# Designing an antibody against the small subunit of bacterial exodeoxyribonuclease 7

One lysine stands out on this target: it sits on a helix among glutamates, a lone positive charge in acidic surroundings. The target is the small subunit of exodeoxyribonuclease 7 from bacteria, and the binder is an antibody Fv, one heavy-chain and one light-chain variable domain. Every structure and every effect described here was computed from modelled interfaces; nothing was measured.

Target sequence: MTKFNFEKAMERLEQIIDNLESGNLSLDESIKVFEEGVELSKKCYEKLSKAELKVKQLIKTDSGEFELGLFSEENQ

Starting design: VH: EVQLVESGGGLVQPGGSLRLSCAASGFTVEDYSMHWVRQAPGKGLEWVASIWLEFDLTYYADSVKGRFTISADTSKNTAYLQMNSLRAEDTAVYYCARLINGEKKKIVYAMDYWGQGTLVTVSS VL: DIQMTQSPSSLSASVGDRVTITCRASQSDSDFVAWYQQKPGKAPKLLIYSATTLQSGVPSRFSGSRSGTDFTLTISSLQPEDFATYYCQQVDFRTHTFGQGTKVEIK

Residues are numbered sequentially along each chain, not by an antibody scheme. The lysine is K32, with E29, E35, E36 and E39 nearby. In the starting model the light chain covered this patch: D29 and D92 formed salt bridges with K32, while F32 and F93 supplied nonpolar surface. The heavy chain reached the target's K8 and R12 through F55, K43 and K47 through D56, and the stretch around Q15 and N19 through its third loop. Each step below altered the current lead, and a change was kept only if it was predicted to do better.

## Step 1: heavy-chain L53A + E54S with light-chain F32W

Heavy-chain L53 only grazed the target's K3, while heavy-chain E54 lay against K8 and shared a backbone-to-backbone hydrogen bond with N5. Light-chain F32 rested on E29, K32 and V33. My guess is that the three substitutions together strengthened predicted binding, and all became part of the current lead. W32 covered the same three residues, and S54 kept both of E54's contacts. The larger aromatic surface of tryptophan may have helped, but nothing here separates the three.

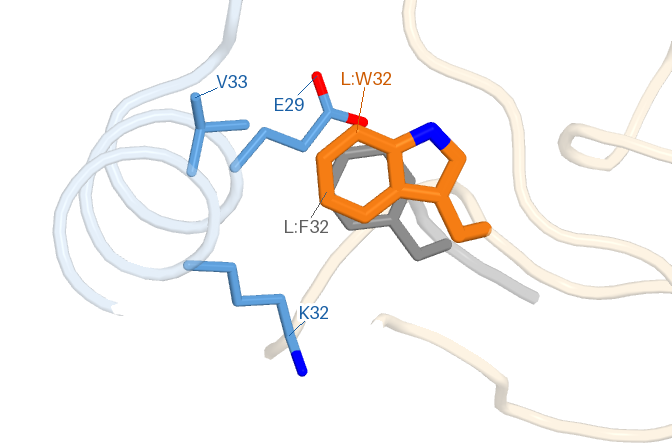
Close-up of light-chain F32W beside the target's E29, K32 and V33, with the old side chain in gray, the new one in orange and the target in blue. Dashes in these pictures mark polar contacts in a single prediction; a bond that most other predictions lack is treated as absent in the text.

## Step 2: heavy-chain L57S

Heavy-chain L57 lay against the target's K43. The complex between the target and the L57S variant was predicted to bind about as tightly as the current lead, which stayed as it was. S57 made only slight contact with K43, while neighboring heavy-chain D56 picked up contact with F4. Leucine's nonpolar surface probably contributed little here.

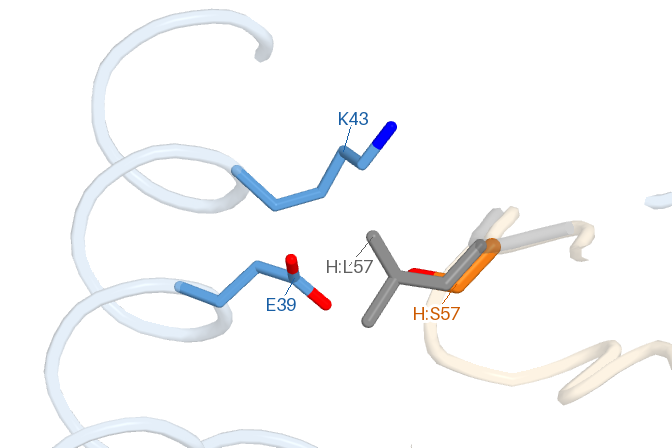
Close-up of heavy-chain L57S near the target's E39 and K43.

## Step 3: heavy-chain E103K

Heavy-chain E103 held the target's Q15 through a hydrogen bond from its own backbone. The predicted outcome of E103K for engagement of the target was no clear change, and the lead was retained. K103 had no steady contact, even though the substitution reversed the charge. The side chain at 103 therefore seems to matter little.

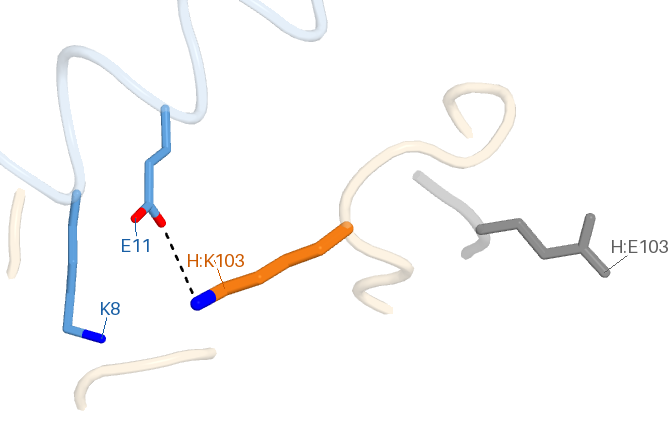
Close-up of heavy-chain E103K near the target's K8 and E11, with the old binder laid onto the new pose.

## Step 4: light-chain S30Q + D92E + F93M

In the current lead, light-chain S30 touched the target's E29 and K32, D92 formed a salt bridge with K32, and F93 lay against E35 and E36. Our calculations indicated that S30Q + D92E + F93M was roughly neutral toward complex formation with the target, so none was adopted. E92 kept the salt bridge, M93 kept its contact with E36, and Q30 settled against D28 and E29. Preserving the acid at 92 and a nonpolar group at 93 may explain the balance.

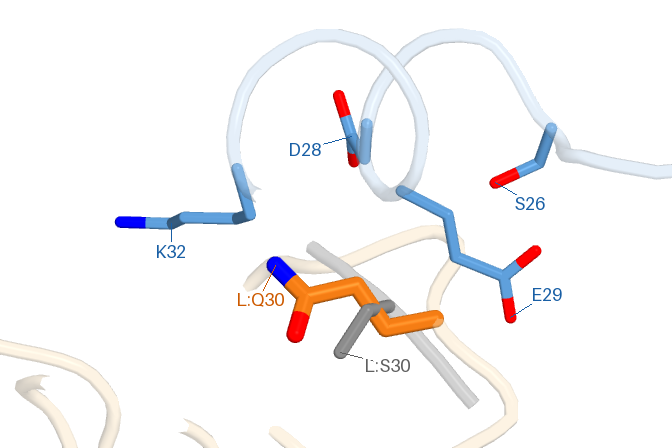
Close-up of light-chain S30Q near the target's S26, D28, E29 and K32.

## Step 5: heavy-chain Y59H + K104R

Heavy-chain Y59 contacted the target's E39 and hydrogen-bonded to it; heavy-chain K104 only brushed Q15. My guess is that Y59H + K104R left predicted binding about unchanged, and the lead stood. H59 kept the hydrogen bond to E39, and R104 touched Q15 as lightly as before. Histidine, also polar and aromatic, was probably a close enough stand-in for tyrosine.

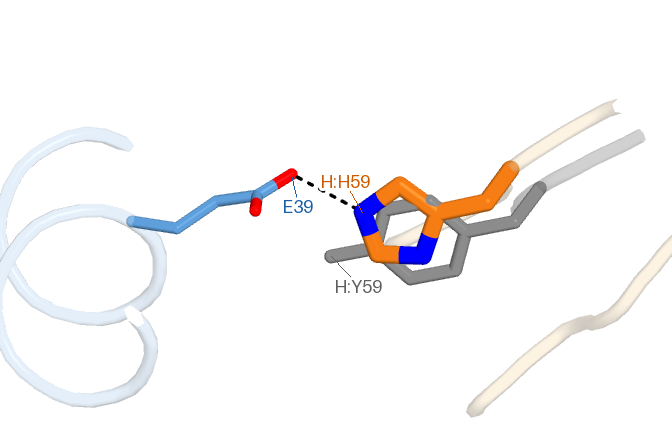
Close-up of heavy-chain Y59H beside the target's E39.

## Step 6: heavy-chain A53L

This substitution restored the starting leucine at heavy-chain position 53, where A53 skimmed the target's T2 and K3. The complex between the target and the A53L variant was predicted to bind about as tightly as the current lead, which kept its alanine. L53 gained fuller contact with T2 and a backbone hydrogen bond to it, yet these additions brought no clear predicted benefit. The contacts alone do not say why.

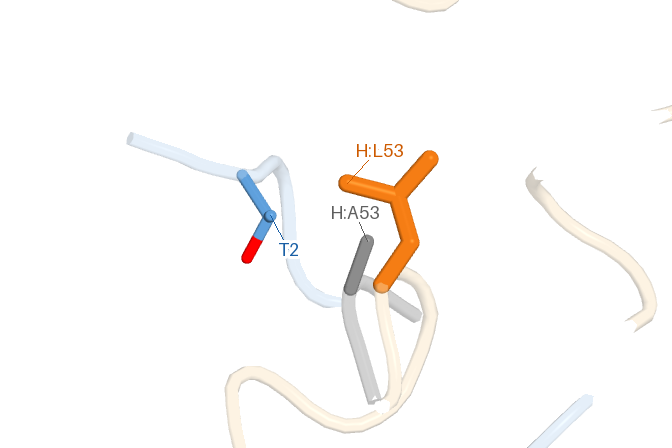
Close-up of heavy-chain A53L beside the target's T2.

## Step 7: heavy-chain Y109L with light-chain D29E

Heavy-chain Y109 hydrogen-bonded to the target's E36, and light-chain D29 formed a salt bridge with K32. The predicted outcome of Y109L + D29E for engagement of the target was a loss, so the lead was left alone. L109 had no steady contact. E29 turned to S26 and D28, and light-chain D92 lost its own salt bridge with K32. Leucine cannot replace tyrosine's polar contact with a glutamate, which may be part of the reason, but the two substitutions were not tested apart.

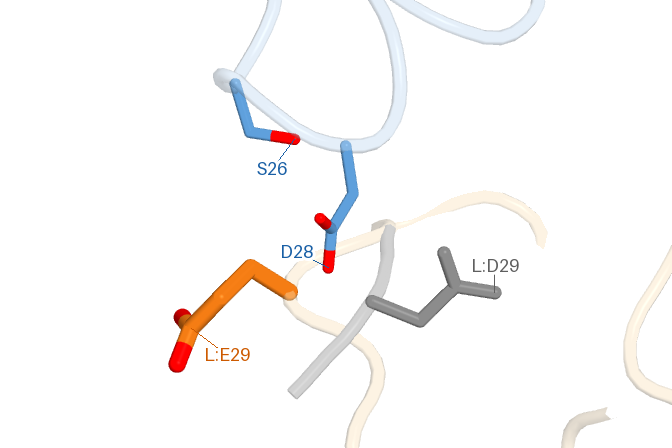
Close-up of light-chain D29E near the target's S26 and D28, with the old binder laid onto the new pose.

## Step 8: light-chain F93K

Light-chain F93 rested against the target's E35 and E36. Our calculations indicated that F93K disfavored complex formation with the target, and it was not kept. K93 merely grazed E35 and formed no salt bridge, despite the acidic surroundings. The likely cost was the nonpolar contact, part of which M93 had kept in step 4.

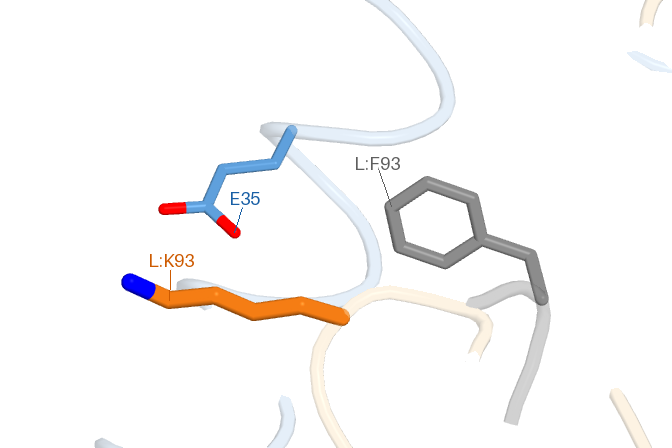
Close-up of light-chain F93K beside the target's E35, with the old binder laid onto the new pose.

## Step 9: heavy-chain E30S + K105I

Heavy-chain E30 hydrogen-bonded to the target's N5, while heavy-chain K105 lightly touched N19. My guess is that E30S + K105I left predicted binding about unchanged, and neither entered the lead. S30 lost its steady contact, whereas I105 lay against S22 and made a backbone hydrogen bond to N19. The gain at one site may have offset the loss at the other.

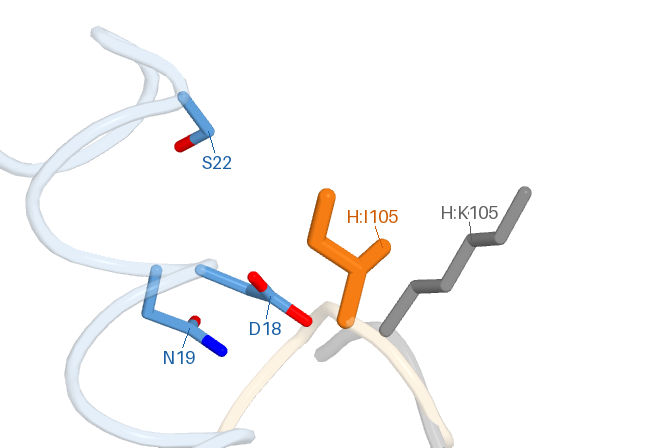
Close-up of heavy-chain K105I near the target's D18, N19 and S22.

## Step 10: heavy-chain F55L + L57V with light-chain S30A

Heavy-chain F55 spanned the target's K8, A9, R12 and L40; heavy-chain L57 lay against K43; light-chain S30 touched E29 and K32. The complex between the target and this triple variant was predicted to bind about as tightly as the current lead, which did not change. L55 covered the same four residues, so a nonpolar side chain without an aromatic ring may suffice there. V57 lost its steady contact, and A30 only skimmed D28.

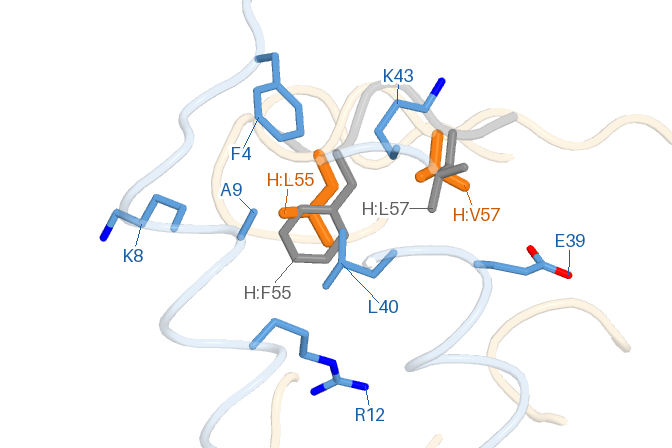
Close-up of heavy-chain F55L + L57V near the target's K8, A9, R12, L40 and K43.

## Step 11: heavy-chain Y59W + I107S

Heavy-chain Y59 contacted and hydrogen-bonded to the target's E39. Heavy-chain I107 lay among Q15, I16, N19 and V33, with a backbone hydrogen bond to N19. The predicted outcome of Y59W + I107S for engagement of the target was a large loss, and the lead was retained. W59 only grazed E39, and S107 kept just a hydrogen bond to N19. Serine is probably too small and polar to replace isoleucine's broad contact, though the pair leaves the blame unassigned.

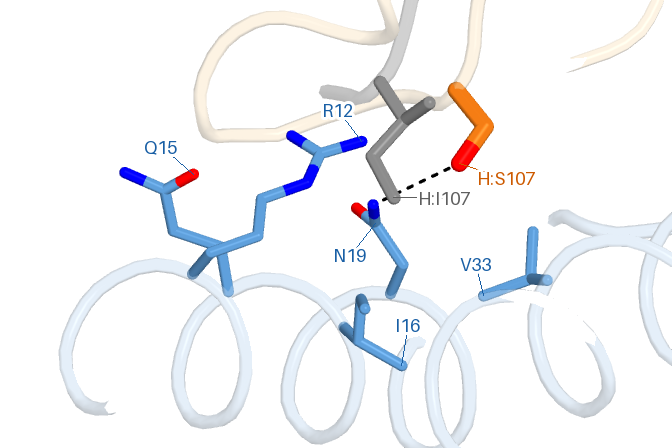
Close-up of heavy-chain I107S near the target's R12, Q15, I16, N19 and V33.

## Step 12: heavy-chain E103Q

Heavy-chain E103 again offered its backbone hydrogen bond to the target's Q15. Our calculations indicated that E103Q was roughly neutral toward complex formation with the target, and E103 stayed. Q103 made the same backbone hydrogen bond. As in step 3, changing the side chain's charge made no clear difference.

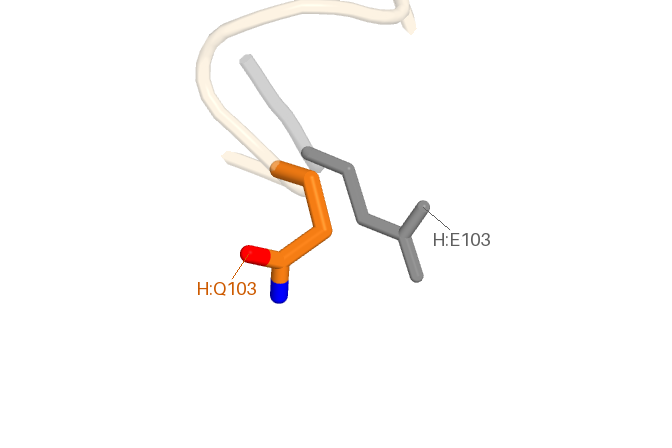
Close-up of heavy-chain E103Q, where no target residue is close enough to be drawn.

## Step 13: heavy-chain K104H + I107Q

Heavy-chain K104 brushed the target's Q15, and heavy-chain I107 held its nonpolar contacts with Q15, I16, N19 and V33. My guess is that K104H + I107Q left predicted binding about unchanged, so the lead kept both original residues. H104 lay against Q15 and hydrogen-bonded to D18, while Q107 hydrogen-bonded to R12 and N19. These polar contacts may have made up for the lost nonpolar ones.

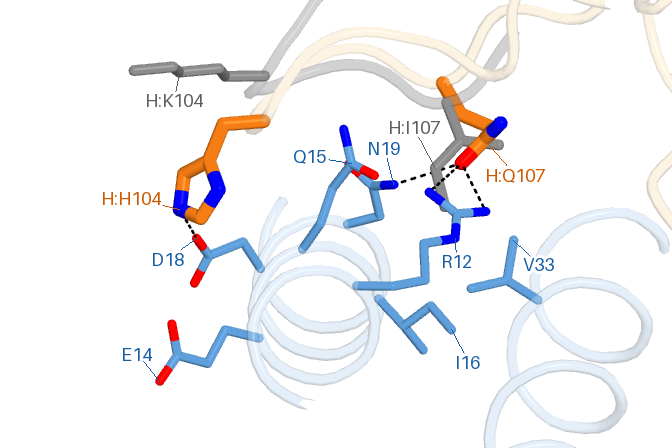
Close-up of heavy-chain K104H + I107Q near the target's R12, Q15, D18 and N19.

## Step 14: heavy-chain S54F + L57M

Heavy-chain S54 touched the target's K8 and shared a backbone-to-backbone hydrogen bond with N5; heavy-chain L57 lay against K43. The complex between the target and the S54F + L57M variant was predicted to bind about as tightly as the current lead, which was unaltered. F54 kept those contacts and added N5, and M57 reached E39, L40 and K43. The extra nonpolar surface, perhaps partly spent against charged residues, brought no clear gain.

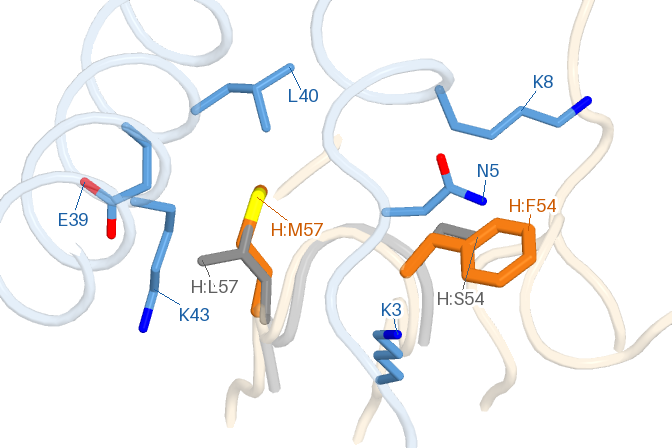
Close-up of heavy-chain S54F + L57M near the target's N5, K8, E39, L40 and K43.

## Step 15: heavy-chain Y59F

Heavy-chain Y59 hydrogen-bonded to the target's E39 and lay against it. The predicted outcome of Y59F for engagement of the target was no clear change, and Y59 remained. F59, lacking tyrosine's hydroxyl, lost the hydrogen bond and had no steady contact. The bond to E39 was thus probably worth little.

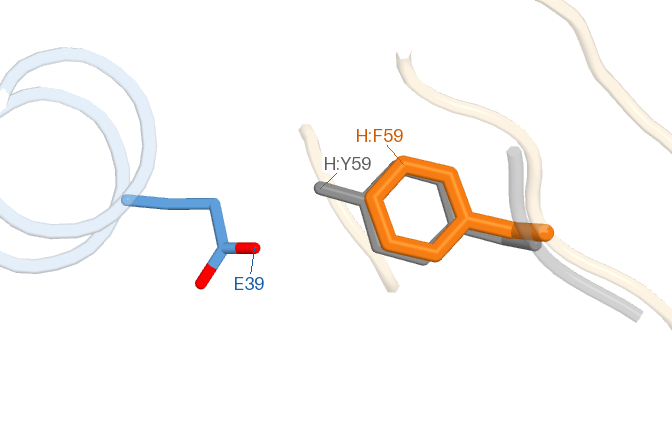
Close-up of heavy-chain Y59F beside the target's E39.

## Step 16: light-chain F93L

Light-chain F93 rested against the target's E35 and E36. Our calculations indicated that F93L was roughly neutral toward complex formation with the target, so F93 stayed. L93 still lay against E36. Set beside the lysine of step 8, this suggests that position 93 needs a nonpolar side chain, not necessarily an aromatic one.

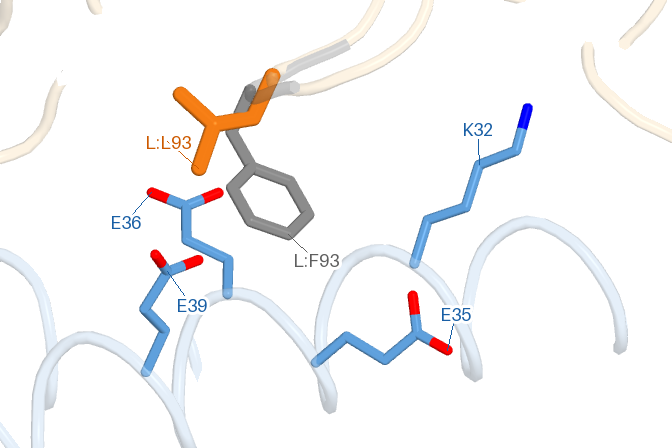
Close-up of light-chain F93L near the target's K32, E35, E36 and E39.

## Step 17: heavy-chain D56E + K104N

Heavy-chain D56 formed salt bridges with the target's K43 and K47 and a backbone hydrogen bond to K43; heavy-chain K104 only brushed Q15. My guess is that D56E + K104N strengthened predicted binding, and both joined the current lead. E56 kept the salt bridge with K47 and the backbone hydrogen bond, gave up the salt bridge with K43, and gained contact with K3 and F4, including a hydrogen bond to F4's backbone. N104 had no steady contact. Glutamate's extra length may have helped, but the pair was not separated.

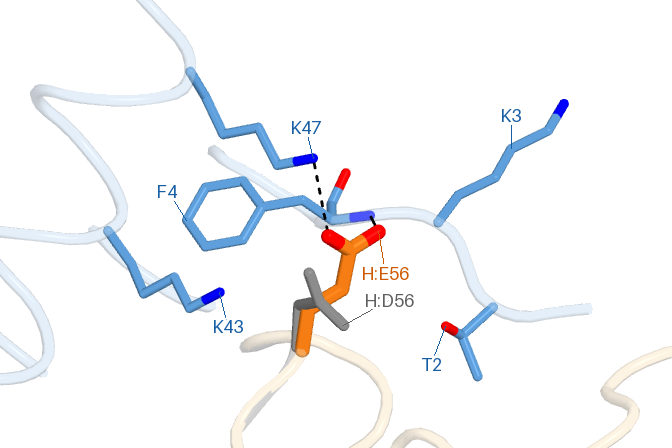
Close-up of heavy-chain D56E near the target's K3, F4, K43 and K47.

## Step 18: light-chain V91G

Light-chain V91 had no steady contact with the target. The complex between the target and the V91G variant was predicted to bind more tightly than the current lead, and G91 was adopted. G91 touched nothing either, but light-chain D29 gained a backbone hydrogen bond to S26 and heavy-chain W52 came to rest on R12, while heavy-chain N101 lost its contacts with R12. An indirect effect of the smaller residue is possible; the contacts do not settle it.

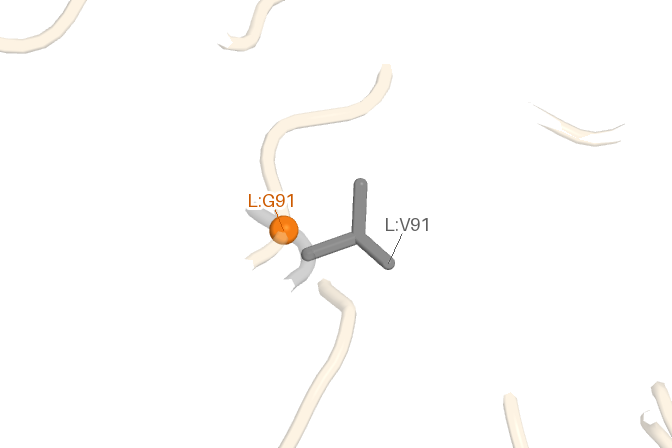
Close-up of light-chain V91G, where no target residue is close enough to be drawn.

## The final design

The overall best design was the lead after step 18, carrying heavy-chain L53A, E54S, D56E and K104N and light-chain F32W and V91G. It was predicted to bind far better than the starting design.

Final design: VH: EVQLVESGGGLVQPGGSLRLSCAASGFTVEDYSMHWVRQAPGKGLEWVASIWASFELTYYADSVKGRFTISADTSKNTAYLQMNSLRAEDTAVYYCARLINGENKKIVYAMDYWGQGTLVTVSS VL: DIQMTQSPSSLSASVGDRVTITCRASQSDSDWVAWYQQKPGKAPKLLIYSATTLQSGVPSRFSGSRSGTDFTLTISSLQPEDFATYYCQQGDFRTHTFGQGTKVEIK

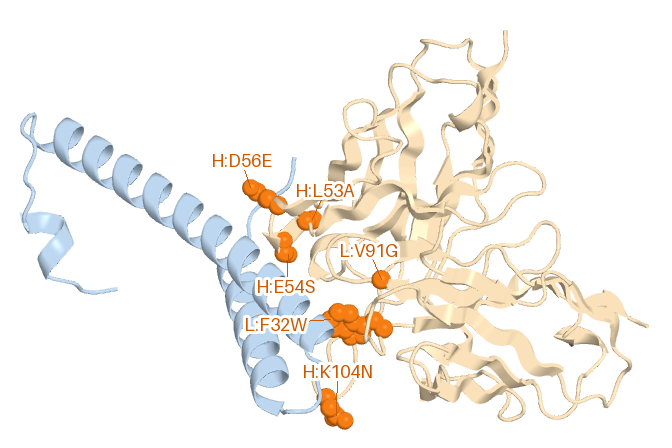
The whole final complex, with the target in pale blue, the binder in pale orange and the side chains that differ from the start as orange spheres.

## What this target wants from a binder

The predictions favor a light chain that pairs nonpolar surface with acid around K32. A broad aromatic at light-chain 32 suits E29, K32 and V33, though tryptophan was tested only in company. Position 93 wants a nonpolar side chain: phenylalanine and leucine served equally, methionine was tolerated in a combination, and lysine was worse. An acid at 92 can hold K32.

On the heavy chain, position 55 wants nonpolar surface across K8, A9, R12 and L40. Position 56 wants an acid facing K43 and K47, with glutamate possibly the better choice. Position 107 can be isoleucine or, alongside K104H, glutamine; serine is best avoided, although its large loss came together with Y59W. Keeping Y109 is prudent, since its only replacement came in a losing pair.

Heavy-chain 57 and 103 tolerated every change tried, and Y59 accepted phenylalanine, so effort is better spent elsewhere. Nor did added contacts ensure a predicted gain, as A53L showed, and a residue that touches nothing, like light-chain 91, can still matter.